Mutating a helical minibinder against a Mesorhizobium GFA family protein

The starting design is a 76-residue minibinder that rests its third and fourth helices against the target, a GFA family protein from an unclassified Mesorhizobium, possibly just one domain of it. All structures and binding changes here are a model's predictions, not measurements.

Target: MAHEPIDTLGKATRHNLLVKAECSCGNVRYHRSADLMMVFGGGADPLKLKFDCSRCKPTVKITLLEVHPEHLPKRLMIHKPMKIDGKIHWTTERFRG

Starting binder: MSIREELIEAARRYGPRVFKSPREIAEFIRWLRRDGPEELDLRQARRIIRQEDGEMGIIAALNYLKFIWDEYRASR

Folding the sequences together gives this model.
Amino acid sequence: MAHEPIDTLGKATRHNLLVKAECSCGNVRYHRSADLMMVFGGGADPLKLKFDCSRCKPTVKITLLEVHPEHLPKRLMIHKPMKIDGKIHWTTERFRG
Amino acid sequence: MSIREELIEAARRYGPRVFKSPREIAEFIRWLRRDGPEELDLRQARRIIRQEDGEMGIIAALNYLKFIWDEYRASR
């Protein structure tokens, strides 16, 4: 069990955590911490990330989740950011672990 | 070849995409050779590599290890 606060994406990656973003409009998205780290940096606080929810830009609730193979849905989809020309684009792929 | 040696080769090949200078890359490689990351961090680096096909996974793992290295240096 981690004894340190998980206040950076690097620490979240070290503990293999997923970042769950719940938009007030009802959208829920899951992210691998390592994918977010590639775009936002290892020092960024995962709980302070700003997720673009298409057009509504609402307050987003962020939760850190442990990856537990026995308890994860087998068809979990993740959202992966990619920075292109200074703008963040999102793709979806099946979570493989 | 050991995972540590593989990461050193990766740092040489892909380091310019992760680090800001050749000097920083050389310092990172020296760290990898001396004591480097803990076994837990090496295991996480392997997991990251396996999450992506090809060079994307390697670059992601180097970014992770740079974070570990930055924390190591900050704690000294």

On binder helix 4, F67 covers target G10, K11 and G42, Y64 lies against target T13 and R14, and I59, A60 and N63 gather around target M38. Helix 3 brings D41 into a salt bridge with target R14, I48 against target A34, and Q51 alongside target R32. In the connecting loop, E52 pairs with target R32 and K80, close to the like charges of target D35 and E93. Each mutant is built on and compared with the best design so far, the template.

F67->N replaces the ring over target G10, K11 and G42. The mutant ranks far lower, and the model cannot place it reliably. Glycines leave backbone exposed for a flat ring to cover, which a small polar amide probably cannot do.

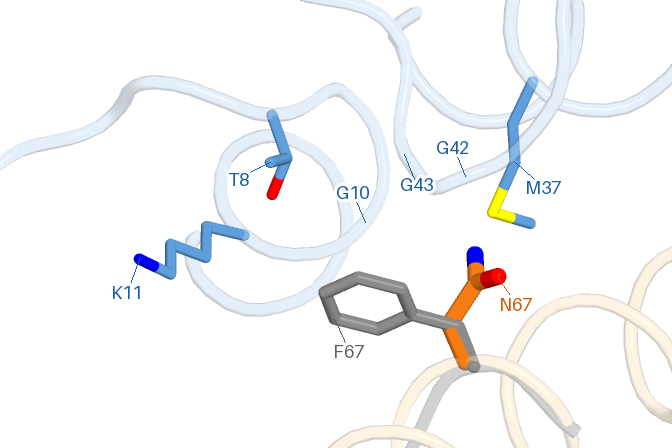
F67->N overlaid on the template pose near target G10, K11 and G42, with the old side chain gray, the new one orange and target residues blue. Here and below, any dashes link polar atoms that lie close in one sampled model; some don't hold up in repeat predictions, and the text doesn't count them.

A60->S + E71->D changes a methyl touching target M38 and an acid grazing target K11 and R14. Predicted binding is sharply reduced, with no dependable docking. Serine may be too polar beside methionine, though the shortened acid could also contribute.

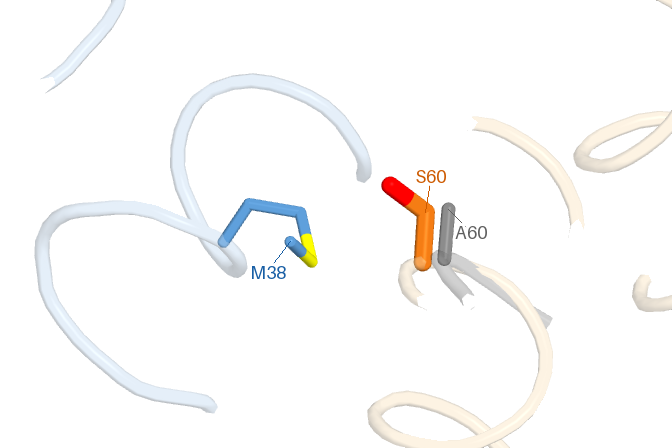
A60->S beside target M38.

Y64->R + F67->L exchanges the rings lying against target T13 and R14 and over the target's glycines. This ranks much lower, its position uncertain. Arginine could repel target R14 and leucine lacks a flat face, but the effects cannot be separated.

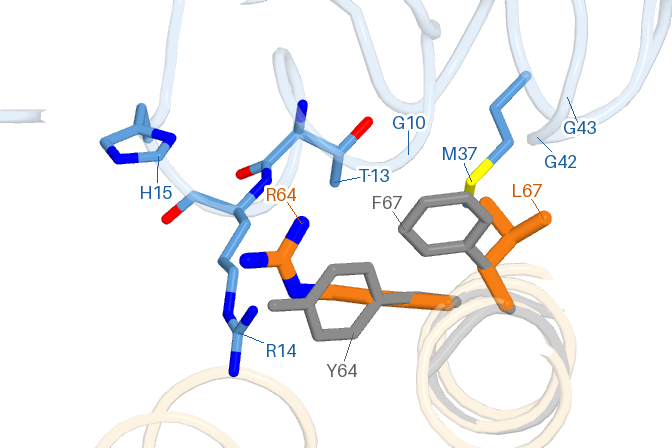
Y64->R + F67->L overlaid on the template pose near target G10, T13 and R14.

A60->E + F67->M alters the contacts with target M38 and with target G10, K11 and G42. Predicted binding is greatly reduced and no clear complex emerges. A charge against methionine and a flexible chain replacing a ring are both plausible costs.

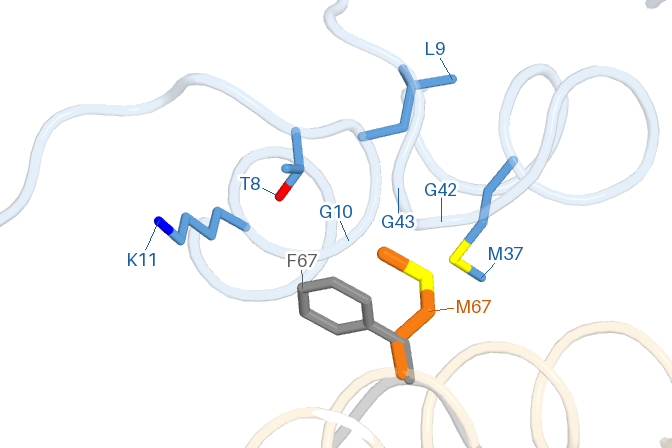
F67->M overlaid on the template pose near target G10, K11 and G42.

A60->T + N63->H changes two neighbours of target M38. The mutant ranks higher and becomes the template. Both new residues touch that methionine, T60 also reaches target A34, and binder E52 no longer sits close to target E93. Threonine's methyl and histidine's ring may fill the space better, though neither can be credited alone.

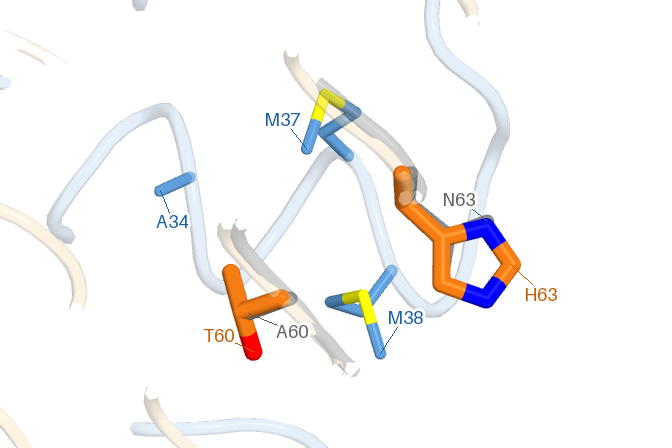
A60->T + N63->H with target A34, M37 and M38.

E52->I + Y64->E removes a salt bridge to target K80, from an acid also near target D35, and the ring that now touches target T13, R14 and M37. It ranks far lower, without a trustworthy arrangement. Either the lost ion pair or the lost ring could be responsible.

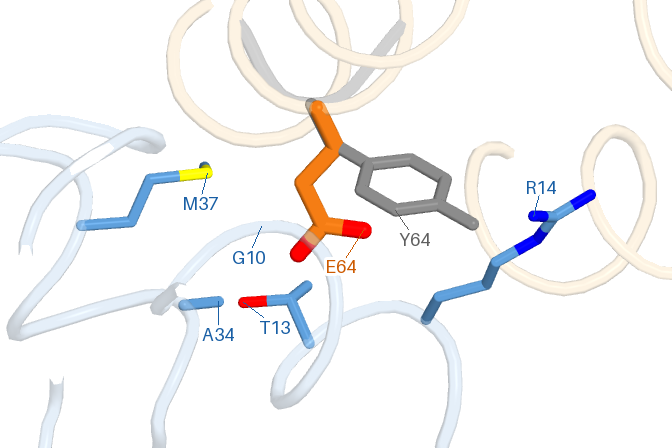
Y64->E overlaid on the template pose near target T13, R14 and M37.

Q44->M + Y64->D replaces that same ring and an amide hydrogen-bonded to the backbone of target T13. Predicted binding is heavily reduced, and the docking is unresolved. Methionine cannot supply that bond, and an acid near target R14 seems a poor substitute for an aromatic surface.

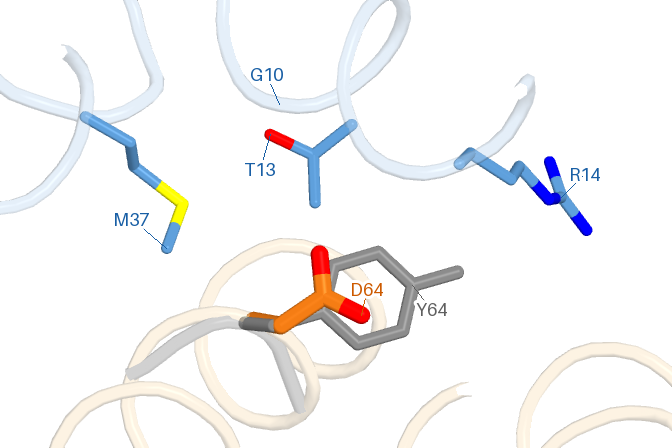
Y64->D overlaid on the template pose near target T13, R14 and M37.

Q44->R + I48->D changes the binder's partners for the target's T13 backbone and A34. The pair ranks much lower and cannot be positioned with confidence. Aspartate is a poor chemical match for alanine's methyl, and arginine near target R14 may add to the cost.

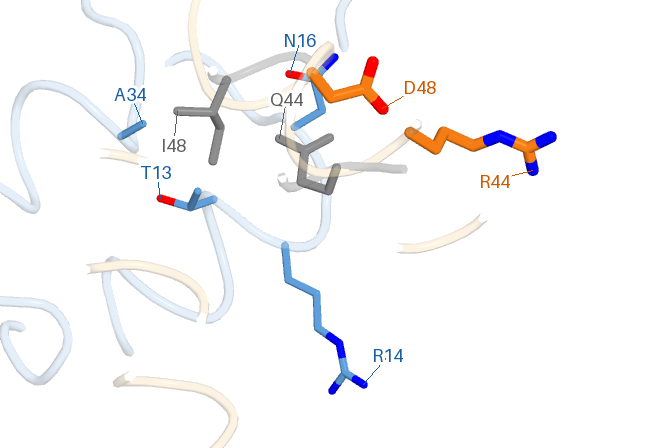
Q44->R + I48->D overlaid on the template pose near target T13, R14 and A34.

D53->E lengthens a loop acid that has no consistent partner on the target. Predicted binding is essentially unchanged, so the template stays. The glutamate finds no lasting contact either.

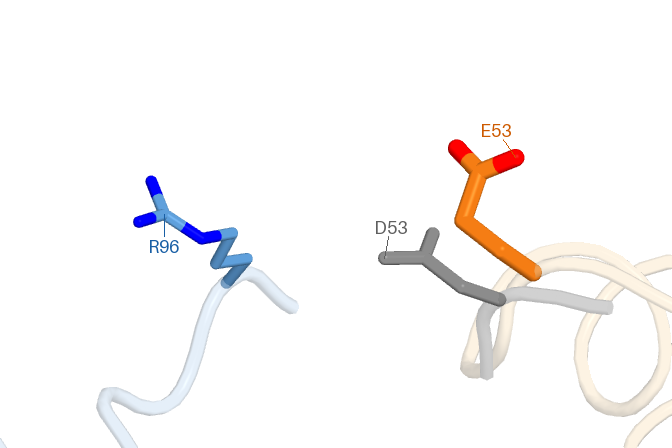
D53->E near target R96.

I48->Y swaps the branched side chain against target A34 for a phenol. The mutant ranks far lower, with no reliable placement. Since this mutation stands alone, the position clearly matters, and tyrosine is probably too bulky or polar for it.

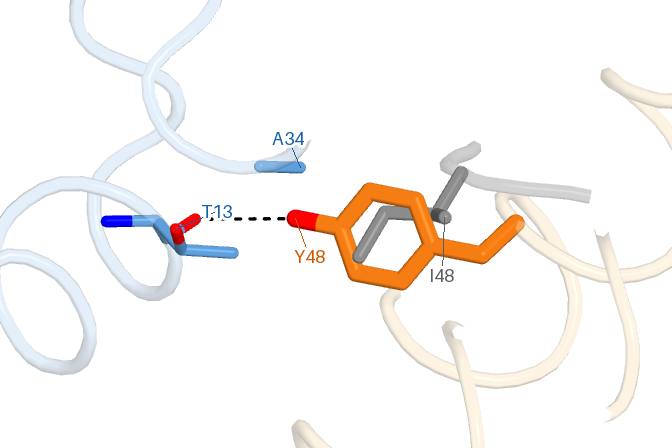
I48->Y near target T13 and A34.

D41->Y replaces the acid paired with target R14. Predicted binding is strongly reduced, leaving the binder's position in doubt. Losing the salt bridge is the simplest explanation, although the ring may also crowd the site.

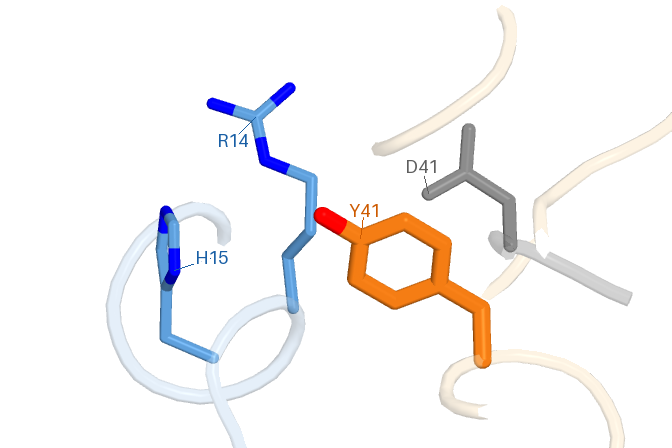
D41->Y near target R14 and H15.

I48->F + I68->E changes the isoleucines touching target A34 and R14, respectively. This ranks lower. F48 spans target T13 and A34, E68 forms a salt bridge with target R14, and binder I59 meets target M38. However, binder D41 loses its own bridge to that arginine, R47 leaves target N16, and Y64 leaves target M37. The new contacts seem to come at the expense of existing ones.

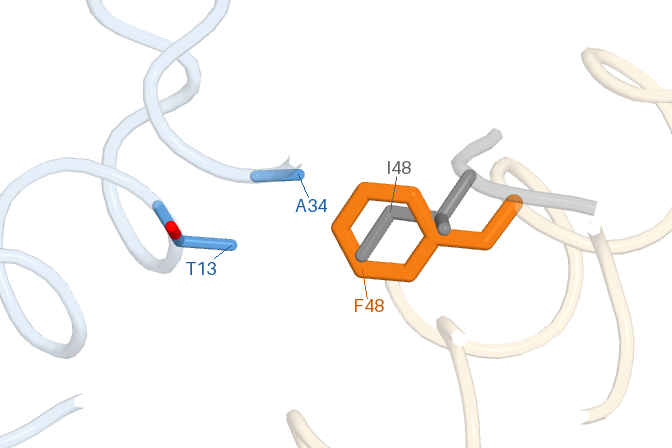
I48->F with target T13 and A34.

Q51->Y + Y64->V replaces a glutamine brushing target N16 and R32 and the ring over target T13, R14 and M37. It ranks far lower and yields no convincing complex. Valine has little reach and is a weak helix former, though the added bulk at 51 may also count.

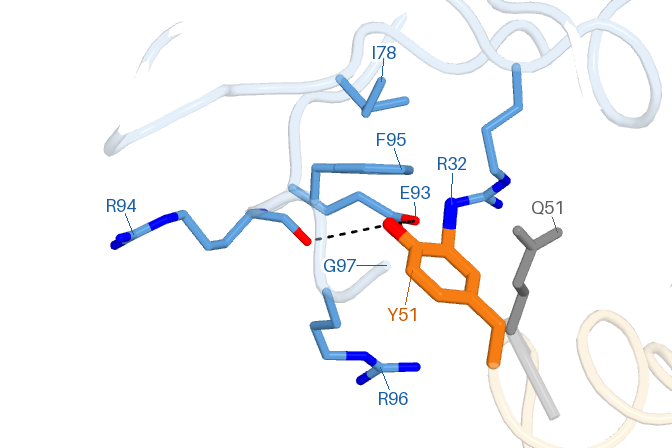
Q51->Y near target R32, F95, R96 and G97.

E38->D + I48->T shortens a binder loop acid that skims target R14 and the side chain against target A34. Predicted binding is reduced. D38 has no regular contact and T48 only grazes target T13 and A34, while binder Q44 settles against target T13. Threonine is probably too small and polar here, though the shorter acid may share the cost.

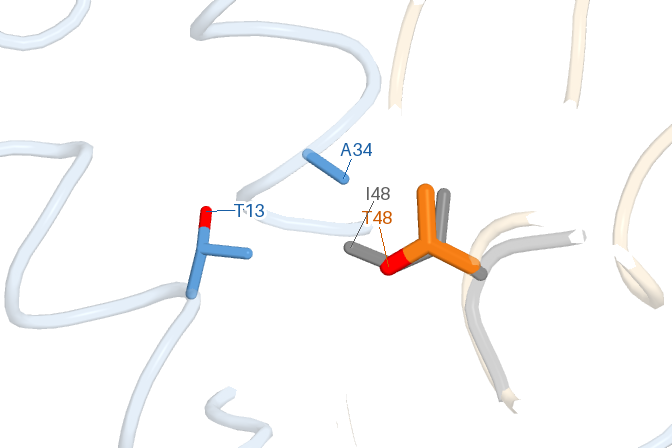
I48->T with target T13 and A34.

Q51->D + E71->D changes two light contacts, one with target N16 and R32, the other with target K11. The mutant ranks lower. D51 gains a salt bridge to target R32 and a backbone hydrogen bond with target R96, but D71 loses touch and binder E52 is again near target E93. That repulsion may offset the gains.

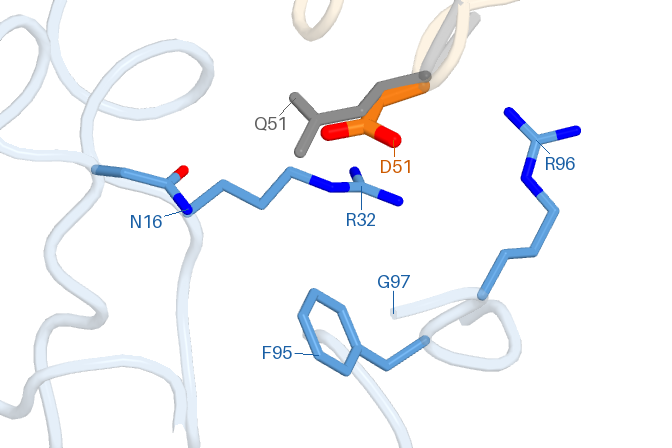
Q51->D with target N16, R32 and R96.

Q44->I + D53->W replaces the amide bonded to the target's T13 backbone and the unpartnered loop acid. Predicted binding is much reduced. I44 leans on target R14, which binder I68 leaves, and W53 finds no partner. Binder R47 and I48 pick up target T13, and Q51 bonds to target N16. These contacts do not readily explain so large a drop.

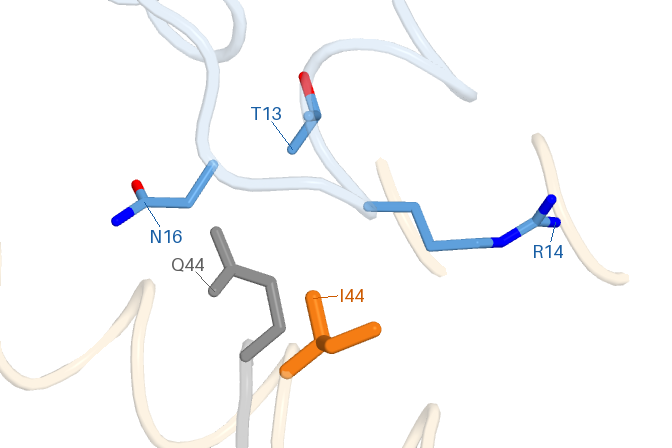
Q44->I with target T13, R14 and N16.

Y64->F removes just the hydroxyl from the ring against target T13, R14 and M37. Predicted binding is improved, and this becomes the template. F64 keeps target T13 and R14 but not M37, while binder D41 nestles against target R14 and Q44 against target N16. The ring seems to be what counts, and shedding the hydroxyl may let the neighbouring helix seat more closely.

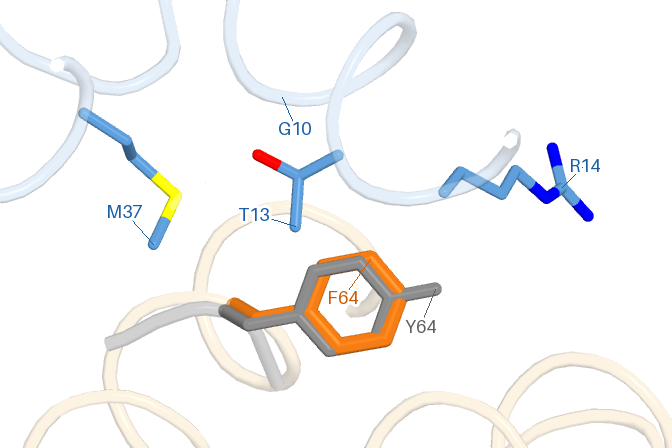
Y64->F with target T13, R14 and M37.

L7->F + L40->R changes residues in binder helices 1 and 3, neither in regular contact with the target. The mutant ranks higher, and both mutations are carried forward. Neither new side chain engages the target, but binder E52 regains its salt bridge to target R32. Any effect is presumably indirect, and the contacts do not show which mutation produces it.

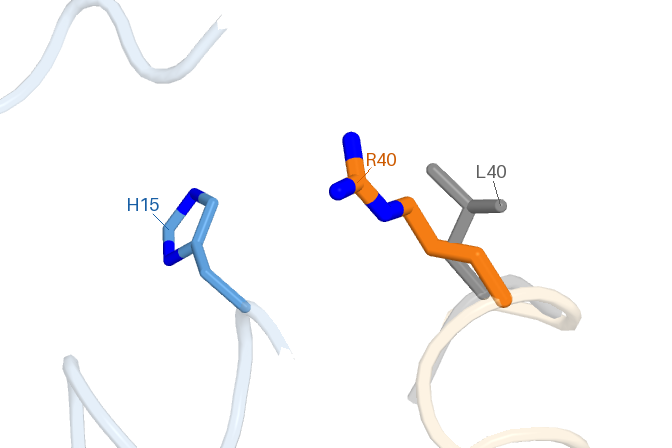
L40->R near target H15.

R50->W + F67->Y changes an arginine glancing off target R96 and the ring over target G10, K11 and G42. Predicted binding is about unchanged, and the template is kept. W50 lies against target R96 with a backbone hydrogen bond, while Y67 still covers the glycines and bonds to target T8, but leaves K11. Binder Q51 gains a bond to target N16 and I68 loses target R14. Gains and losses may cancel, and the result fits position 67 needing an aromatic ring.

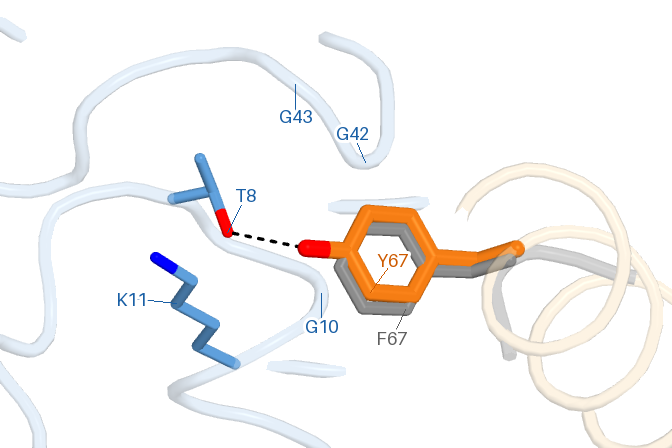
F67->Y with target T8, G10, K11 and G42.

The best design therefore carries L7->F + L40->R + A60->T + N63->H + Y64->F. It ranks far higher than the start, and its interface is confidently predicted.

Final binder: MSIREEFIEAARRYGPRVFKSPREIAEFIRWLRRDGPEERDLRQARRIIRQEDGEMGIITALHFLKFIWDEYRASR

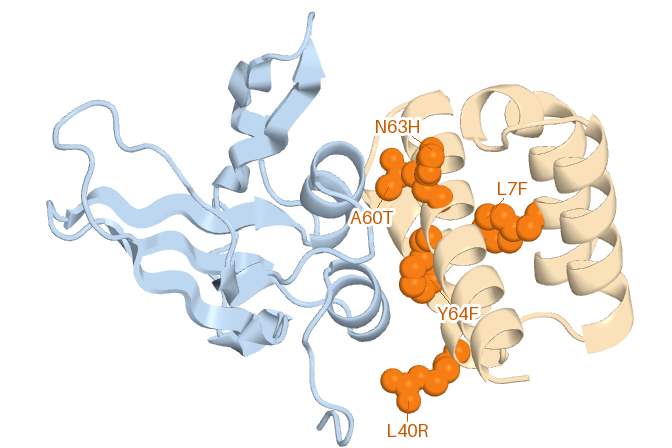
The final complex, with the target pale blue, the binder pale orange and side chains that differ from the start as orange spheres.

For this target, the predictions favor two aromatic rings on binder helix 4: phenylalanine, or perhaps tyrosine, at 67 over target G10 and G42, and phenylalanine at 64 against target T13 and R14. They favor a medium-sized hydrophobic side chain, isoleucine, at 48 against target A34, and the T60 and H63 pair around target M38. Around this core they favor keeping D41 paired with target R14, Q44 bonded to the target's T13 backbone, Q51 beside target R32, and E52 paired with target R32 and K80, though the evidence for the last three comes only from double mutants. The changes to avoid are non-aromatic residues at 64 or 67, bulkier or more polar ones at 48, and loss of the acid at 41. A new salt bridge is no guarantee of better predicted binding, particularly when existing contacts are lost along with it.